Mutating a minibinder against the methyltransferase LaeA

A protein surface that mixes hydrocarbon side chains with charged ones poses a double problem: a partner must fit against the oily groups without stranding the charges away from water. The target here, the methyltransferase LaeA from Metarhizium, presented such a surface to a 68-residue minibinder. All binding verdicts below rested on computed structures, with nothing measured.

Target sequence: MEPPMKFDIESDWKPMEHNWDLIHVRTLFGAGGNIPYKCALIDWTDKLLRAMDLHGRSMRVEPERTRRQLRTAGFSDIHDCSIRVGFTPWSEDRHERDVALWFGAGFSRAIKALSYGPMSLYLTMSIKDIDLLCEAVLDELRTARYKAYCRISIWTARHSS

Starting binder: GPAEALLADLEELKKRIEKKKRTLARETKDRPMSDKEKKKYIALEAALNLLDRAIQYFRENREYFEKR

Folding the sequences together gives this model.
């Protein structure tokens, strides 16, 4: 089980509409738009999700399970939403493009670190195979003619007291 | 070595994203964020969470990076 990701919300969040005690963020990696039948990003995503399933720390977004976990922990007023974050600045929305530049830079730097352990341990992939896959993803994102994105799920809730 | 260089690169990027997040928080400390500002803040947090996972996985699996 992955621990919930926590914001440092003291100085960074103002009450948006409610008194929220928890913001939980999960990232769903994937791609949308006019994606080629075979692409490295989808292959990488599938492998990472499978490796993490085998590890027992699934990265899949499971809204019903997450809601149940929050209720069991004593939270109420549980709401979820998601936002789309591009890997490159393909969006017609200027803010989406700016966000994609920052997220894409983070992903490009992080992809191998995210992959080596899970894929070698649980999929028995060699380091060379992982390198080739990650580099294929980065090449694809750099030259892509499709609109690659991930979807970030956010849960908010109130603790009773 | 190459392993330490990767970790340093991830930590540096994390610091830059944290600074951008703090700047946004400071600019909106006395008012609600707009929808665009909320999306940006959440995306910055998502990028930080991704980097935190990468750093965690790196530390847990350092031997694989050293075999490159």
């Amino acid at each position: 089980m992955e621990p919930p990701m926590k914001f440092d919300i003291e100085s960074d969040w103002k009450p948006m509409e409610h008194n929220w005690d928890l913001i939980h963020v999960r990232t769903l990696f994937g791609a949308g738009g006019n994606i080629p039948y075979k692409c490295a990003l989808i292959d990488w995503t599938d492998k990472l999700l499978r490796a993490m399933d085998l590890h027992g720390r699934s990265m899949r977004v499971e809204p019903e399970r997450t809601r149940r976990q929050l209720r069991t922990a004593g939270f109420s007023d549980i709401h979820d939403c998601s936002i789309r974050v591009g890997f490159t600045p393909w969006s017609e929305d200027r803010h989406e493009r700016d966000v994609a530049l920052w997220f894409g830079a983070g992903f490009s730097r992080a992809i191998k670190a995210l992959s080596y352990g899970p894929m070698s341990l649980y999929l028995t992939m060699s380091i060379k195979d992982i390198d080739l896959l990650c580099e294929a993803v980065l090449d694809e994102l750099r030259t892509a003619r499709y609109k690659a994105y991930c979807r970030i799920s956010i849960w908010t809730a109130r603790h009773s007291s | 070595g190459p392993a330490e260089a990767l970790l340093a690169d991830l930590e540096e990027l994390k610091k830059r994203i944290e600074k951008k997040k703090r700047t946004l928080a400071r600019e909106t400390k006395d008012r609600p964020m707009s929808d665009k500002e909320k999306k940006k803040y959440i995306a910055l947090e998502a990028a930080l969470n991704l980097l935190d996972r990468a750093i965690q996985y790196f530390r847990e699996n350092r031997e694989y990076f050293e075999k490159r």

Each step mutated the best binder so far, called the incumbent.

Step 1 introduced Ala25Asn/Glu45Gln, and predicted binding moved in neither direction. The mutations put neutral amides in helix 1 and helix 2, respectively. Neither the starting binder nor the variant could be placed reliably on the target, so contacts offered no explanation. The starting binder remained the incumbent.

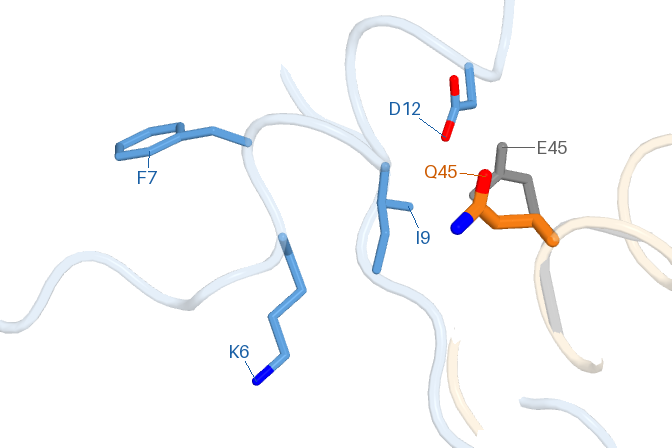
Glu45Gln, with the old side chain in gray, the new one in orange, and target Lys6, Phe7, Ile9 and Asp12 in blue. Each close-up shows one of several predicted models, with close polar atoms joined by dashes; the discussion ignores those that don't recur across predictions.

In step 2, Ala46Asp was a loss for predicted binding and was dropped. Aspartate added a charge to helix 2 and generally suits helices less well than alanine. Either could have mattered, but the placement was uncertain before and after.

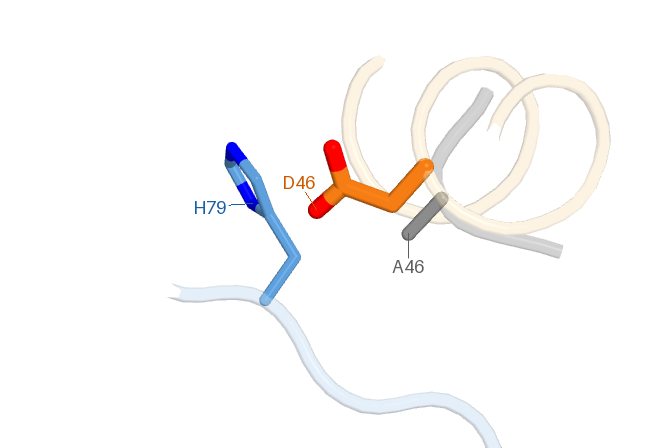
Ala46Asp with target His79, the old binder laid onto the new pose.

With Lys36Phe/Asn49Gln in step 3, the binder was predicted to bind more readily and became the incumbent. A credible pose emerged, in which Phe36 on helix 2 lay against target His95 and Gln49 grazed target Arg26. Contact between the two rings may have helped, but neither mutation was tried alone.

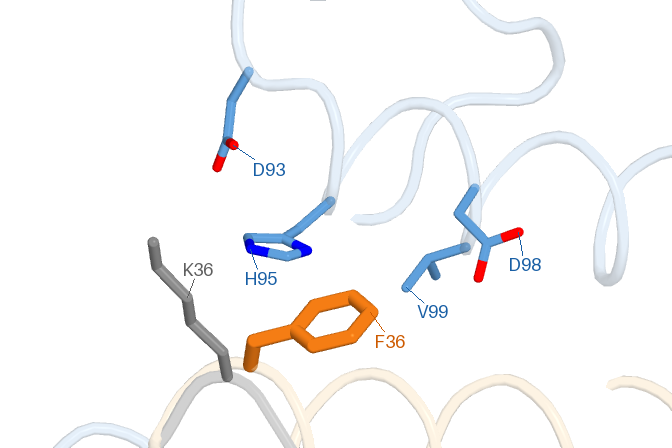
Lys36Phe with target Asp93, His95, Asp98 and Val99.

Step 4 introduced Ala43Leu, and predicted binding went sharply downward. Alanine on helix 2 had rested against target Val99, whereas the leucine variant had no dependable pose and was discarded. Leucine was probably too long for the available space.

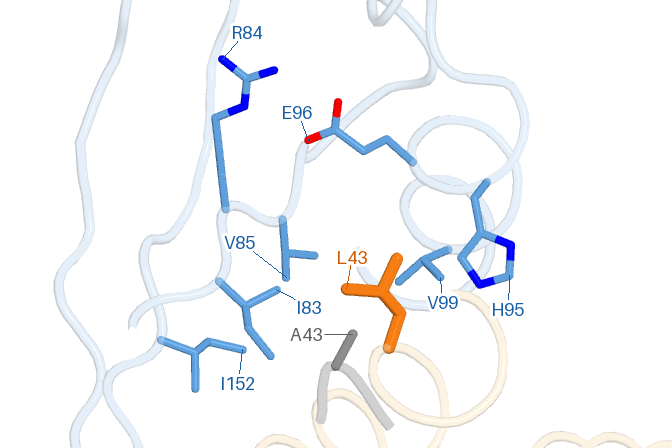
Ala43Leu with target Ile83, Val85, Val99 and Ile152.

In step 5, Leu6Tyr was a large gain for predicted binding and was carried forward. Leucine on helix 1 had only brushed target Ala113. Tyrosine packed against it and hydrogen-bonded to the backbone of target Arg109 and Ala113, suggesting that its ring and hydroxyl together anchored this helix. Binder Leu51, Arg53 and Tyr57 also gained packing, although binder Glu60 lost a salt bridge to target Arg57.

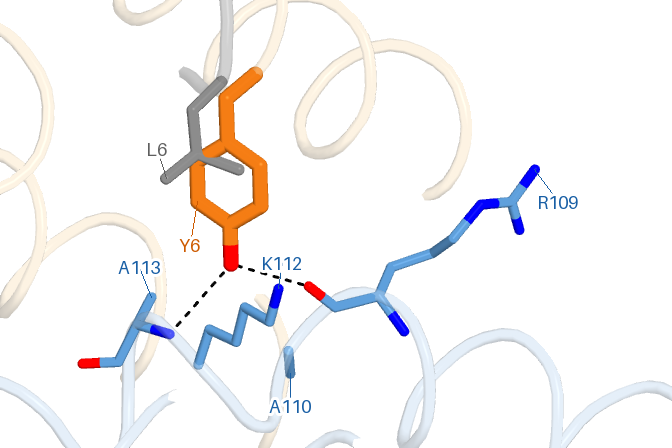
Leu6Tyr with target Arg109, Ala110, Lys112 and Ala113.

With Ile42Val/Leu50Ile in step 6, the binder was expected to bind less readily, so the incumbent stood. On helix 2, Val42 kept target Ile83 and Ile154 and added Ile152, while Ile50 kept target Phe29 and Phe103 but lost Phe107. Side-chain shape seemed to matter even among hydrophobic residues, though the two effects could not be separated.

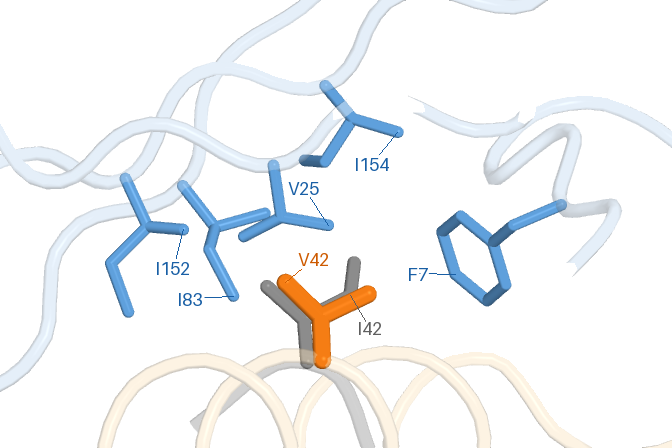
Ile42Val with target Val25, Ile83, Ile152 and Ile154.

Step 7 introduced Lys20Met, and predicted binding went downward. Both side chains on helix 1 lay against target Trp102, but the pose shifted. Binder Leu10 and Leu13 changed partners, and binder Lys40 lost its salt bridge to target Asp98. That rearrangement may have outweighed any benefit from an oilier side chain, and lysine stayed.

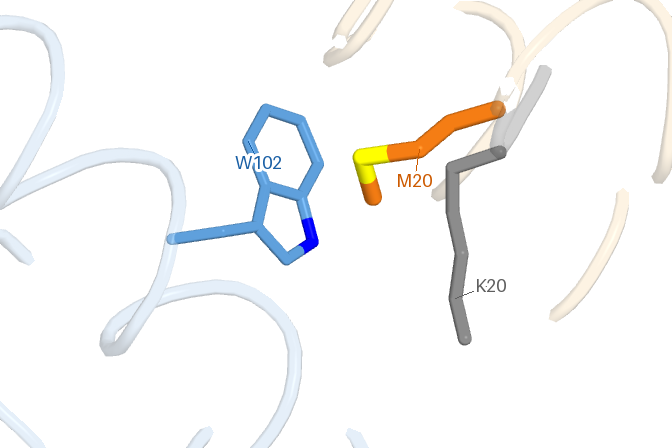
Lys20Met with target Trp102.

In step 8, Leu51Lys/Arg53Phe was a heavy loss for predicted binding and was rejected. On helix 2, Leu51 had covered target Gly106, and Arg53 had leaned on target Met59 and Leu114. The variant had no reliable placement. Burying a lysine or installing a rigid ring could each have been costly.

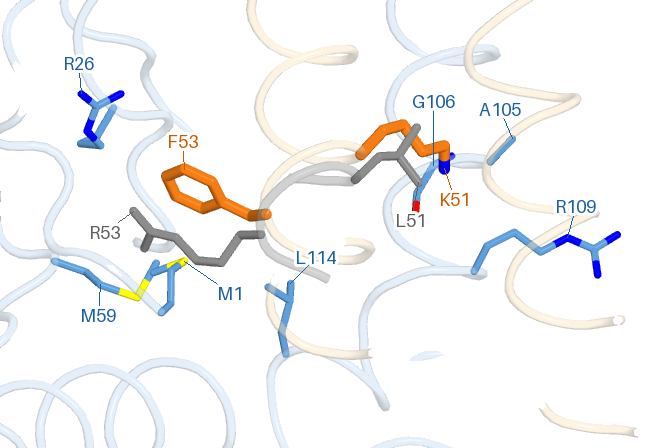
Leu51Lys/Arg53Phe with target Met59, Gly106, Arg109 and Leu114.

With Asp9Pro in step 9, the binder was predicted to bind far less readily. Aspartate had formed a salt bridge with target Arg109, and the variant lacked a trustworthy pose. Proline removed the charge and, having no backbone amide hydrogen, probably disturbed helix 1 as well. Aspartate was retained.

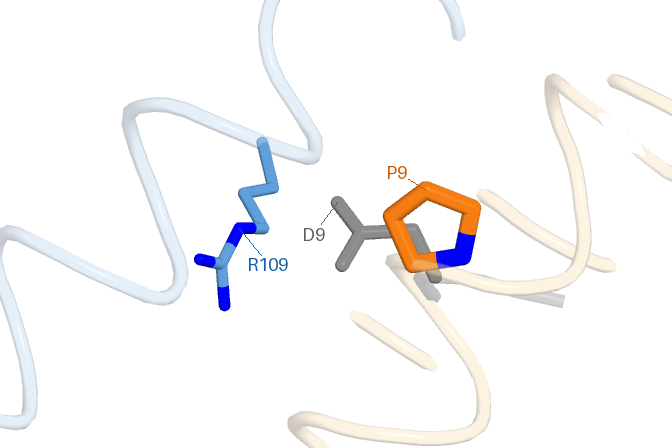
Asp9Pro with target Arg109.

Step 10 introduced Arg53Phe alone, and predicted binding fell steeply. The ring kept target Met59 and Leu114 and added Met52 and Arg57, but the binder shifted. Its Leu51 left target Gly106, and its Tyr57 left target Ala113 and Leu114. Extra local packing apparently came at the expense of the wider fit. This mutation was thus damaging even without Leu51Lys, and it was dropped.

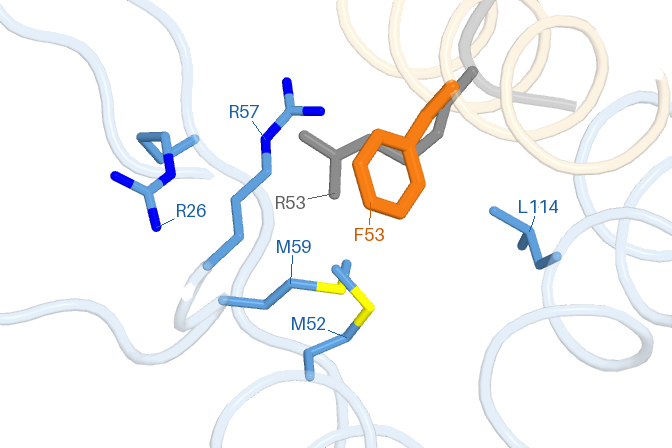
Arg53Phe with target Met52, Arg57, Met59 and Leu114.

In step 11, Tyr6Glu was a large loss for predicted binding. Glutamate made no lasting target contact, giving up the packing on target Ala113 and the backbone hydrogen bonds. New contacts from binder Thr28 and Lys38 did not compensate. Polarity alone seemed unable to replace the reach and donor hydroxyl of tyrosine, which stayed.

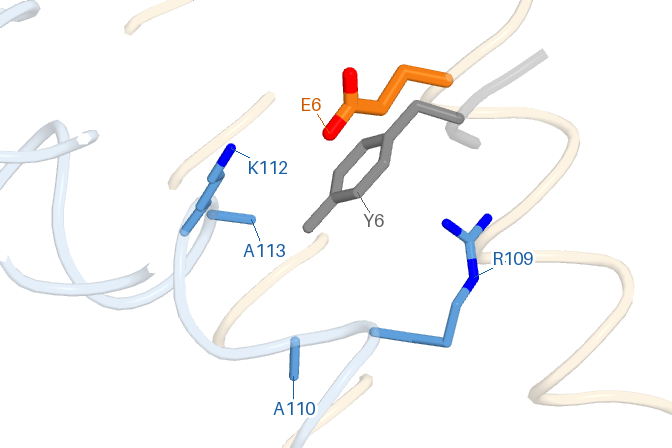
Tyr6Glu with target Arg109, Ala110, Lys112 and Ala113.

With Arg53Lys/Glu60Leu in step 12, the binder was expected to bind much as before, and the pair was not adopted. Lys53 only skimmed target Met59 and Leu114, while position 60, also on helix 2, had no steady partner in either form. A flexible, positive side chain appeared acceptable at 53 even with lighter packing.

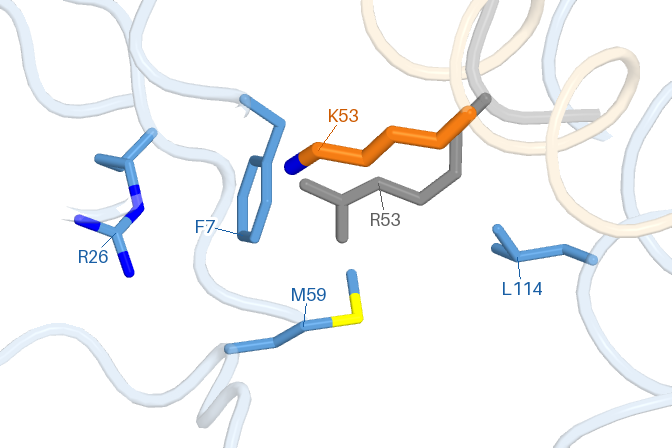
Arg53Lys with target Phe7, Arg26, Met59 and Leu114.

Step 13 introduced Asn61Arg, and predicted binding dropped sharply. Asparagine on helix 2 had sat against target Gly117, whereas arginine made only glancing contact with target Ser120 and Leu121. Glycine lets a neighbouring helix come close, which may have left too little room for arginine. The incumbent stood.

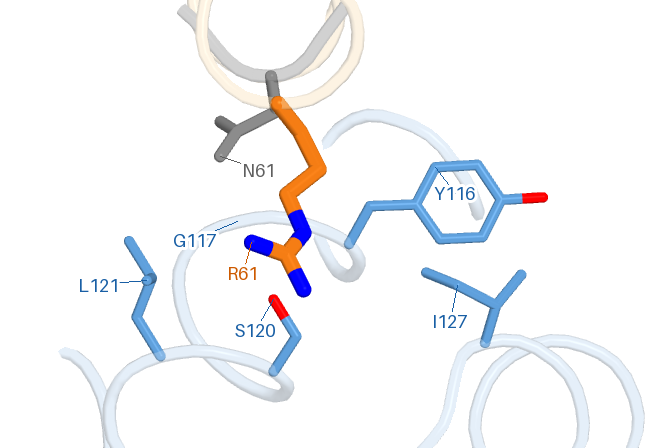
Asn61Arg with target Tyr116, Gly117, Ser120 and Leu121.

In step 14, Ala43Val was a gain for predicted binding and joined the incumbent. Alanine by then touched target Val85, while valine reached Val85, Val99 and Phe103, although binder Ala47 lost its contact with that phenylalanine. Set beside the earlier leucine, tried on a different incumbent, this suggested a small hydrophobic hollow with room for a compact branch.

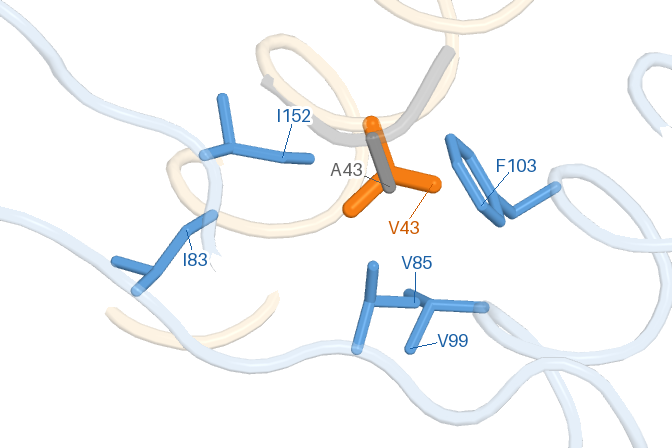
Ala43Val with target Val85, Val99, Phe103 and Ile152.

With Ala3Phe in step 15, the binder was predicted to bind about as before. Neither residue, near the start of helix 1, held a target contact, so the added ring presumably had nothing to bury itself against. Some packing was exchanged elsewhere, and alanine stayed.

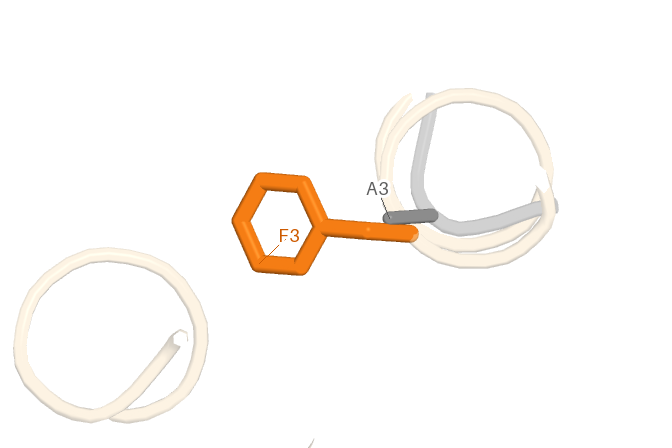
Ala3Phe, with no target residue close enough to be drawn.

Step 16 introduced Gln56Arg, and predicted binding stayed about level. Glutamine on helix 2 had no regular partner, and arginine brought a like charge near target Arg57. Water may have screened the repulsion, but the mutation offered no advantage and was left out.

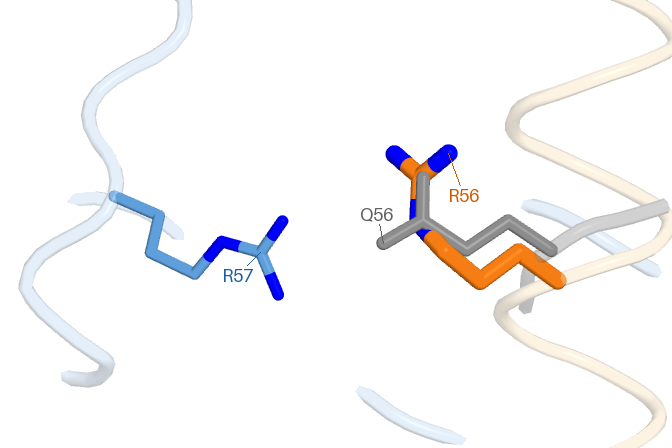
Gln56Arg with target Arg57.

In step 17, Ala46Trp was a severe loss for predicted binding and was discarded. Tryptophan kept alanine's contacts with target Phe103 and Ile152 and added Thr27, but the pose moved. Binder Lys39 lost its hydrogen bond to the backbone of target Arg84 and its salt bridge to Glu96, and binder Val43 parted from target Phe103. The large ring probably acted as a wedge.

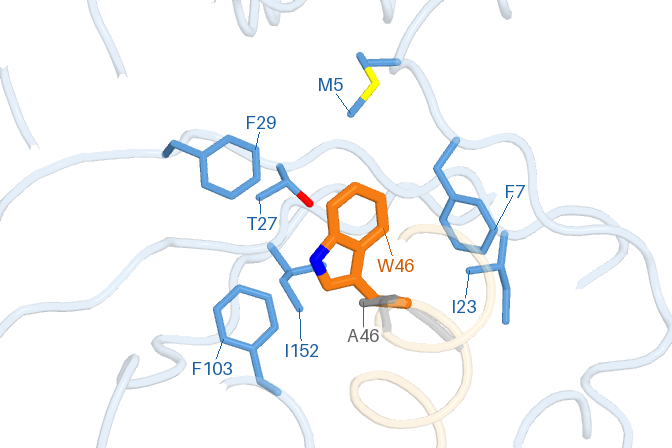
Ala46Trp with target Thr27, Phe29, Phe103 and Ile152.

With Ala54Gly in step 18, the binder was expected to bind roughly as before. Alanine on helix 2 had nestled against target Ala110 and Leu114, while glycine scarcely reached Ala113 and Leu114. New packing by binder Tyr6 and Phe58 may have offset losses here and at binder Tyr57 and Tyr64. Alanine was kept.

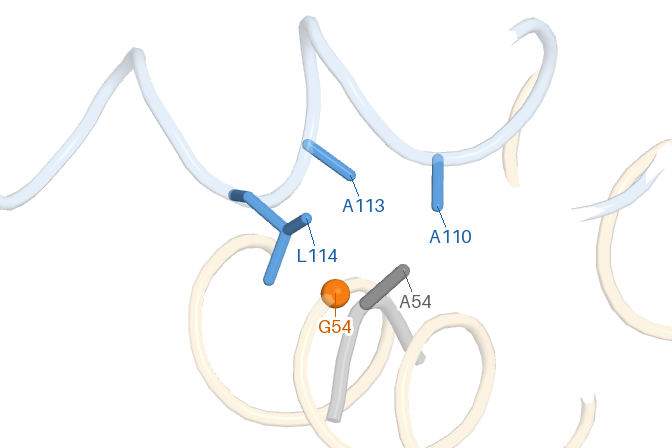
Ala54Gly with target Ala110, Ala113 and Leu114.

Step 19 introduced Ala54Phe/Asn61Ser, and predicted binding went steeply downward. Ala54 had fitted against target Ala110 and Leu114, and Asn61 against target Gly117, but the variant could not be positioned with confidence and was rejected. Crowding by phenylalanine was a plausible cause, although serine may have contributed.

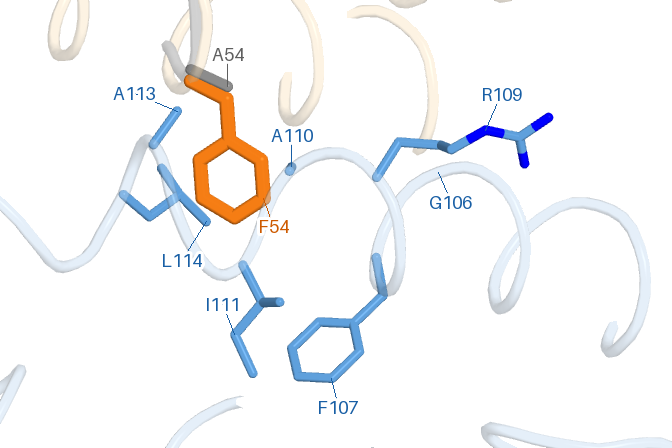
Ala54Phe with target Phe107, Ala110, Ala113 and Leu114, the variant laid onto the earlier design's pose.

The best design overall was the incumbent from step 14, carrying Leu6Tyr/Lys36Phe/Ala43Val/Asn49Gln. Its predicted binding was far better than that of the start, and its interface was modelled with confidence.

Final binder: GPAEAYLADLEELKKRIEKKKRTLARETKDRPMSDFEKKKYIVLEAALQLLDRAIQYFRENREYFEKR

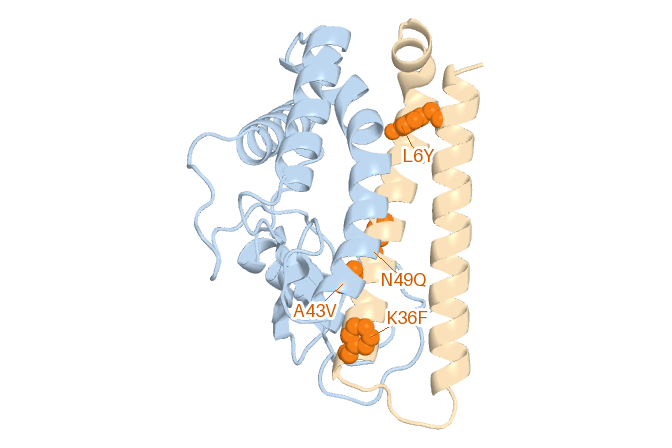
The whole final complex, with the target in pale blue, the binder in pale orange and the side chains that differ from the start as orange spheres.

Taken together, the predictions favored a closely fitted hydrophobic face on binder helix 2. Ile42, Val43, Ala46 and Leu50 met a target patch that included Ile83, Val85, Val99, Phe103, Phe107 and Ile152, with a compact branch preferred at 43 and a small, uncharged residue at 46. Binder Phe36 and Gln49 were supported only as a pair. On helix 1, the predictions favored tyrosine at 6, where it could both pack and hydrogen-bond to the target backbone.

Around that core, binder Asp9, Lys39 and Lys40 paired with target Arg109, Glu96 and Asp98, respectively, and flexible, positive side chains suited binder positions 20 and 53. The predictions disfavored leucine at 43, bulk at 46, 61 and possibly 54, phenylalanine at 53, glutamate at 6 and proline at 9. Above all, they favored side chains that added contact without displacing the rest of the binder.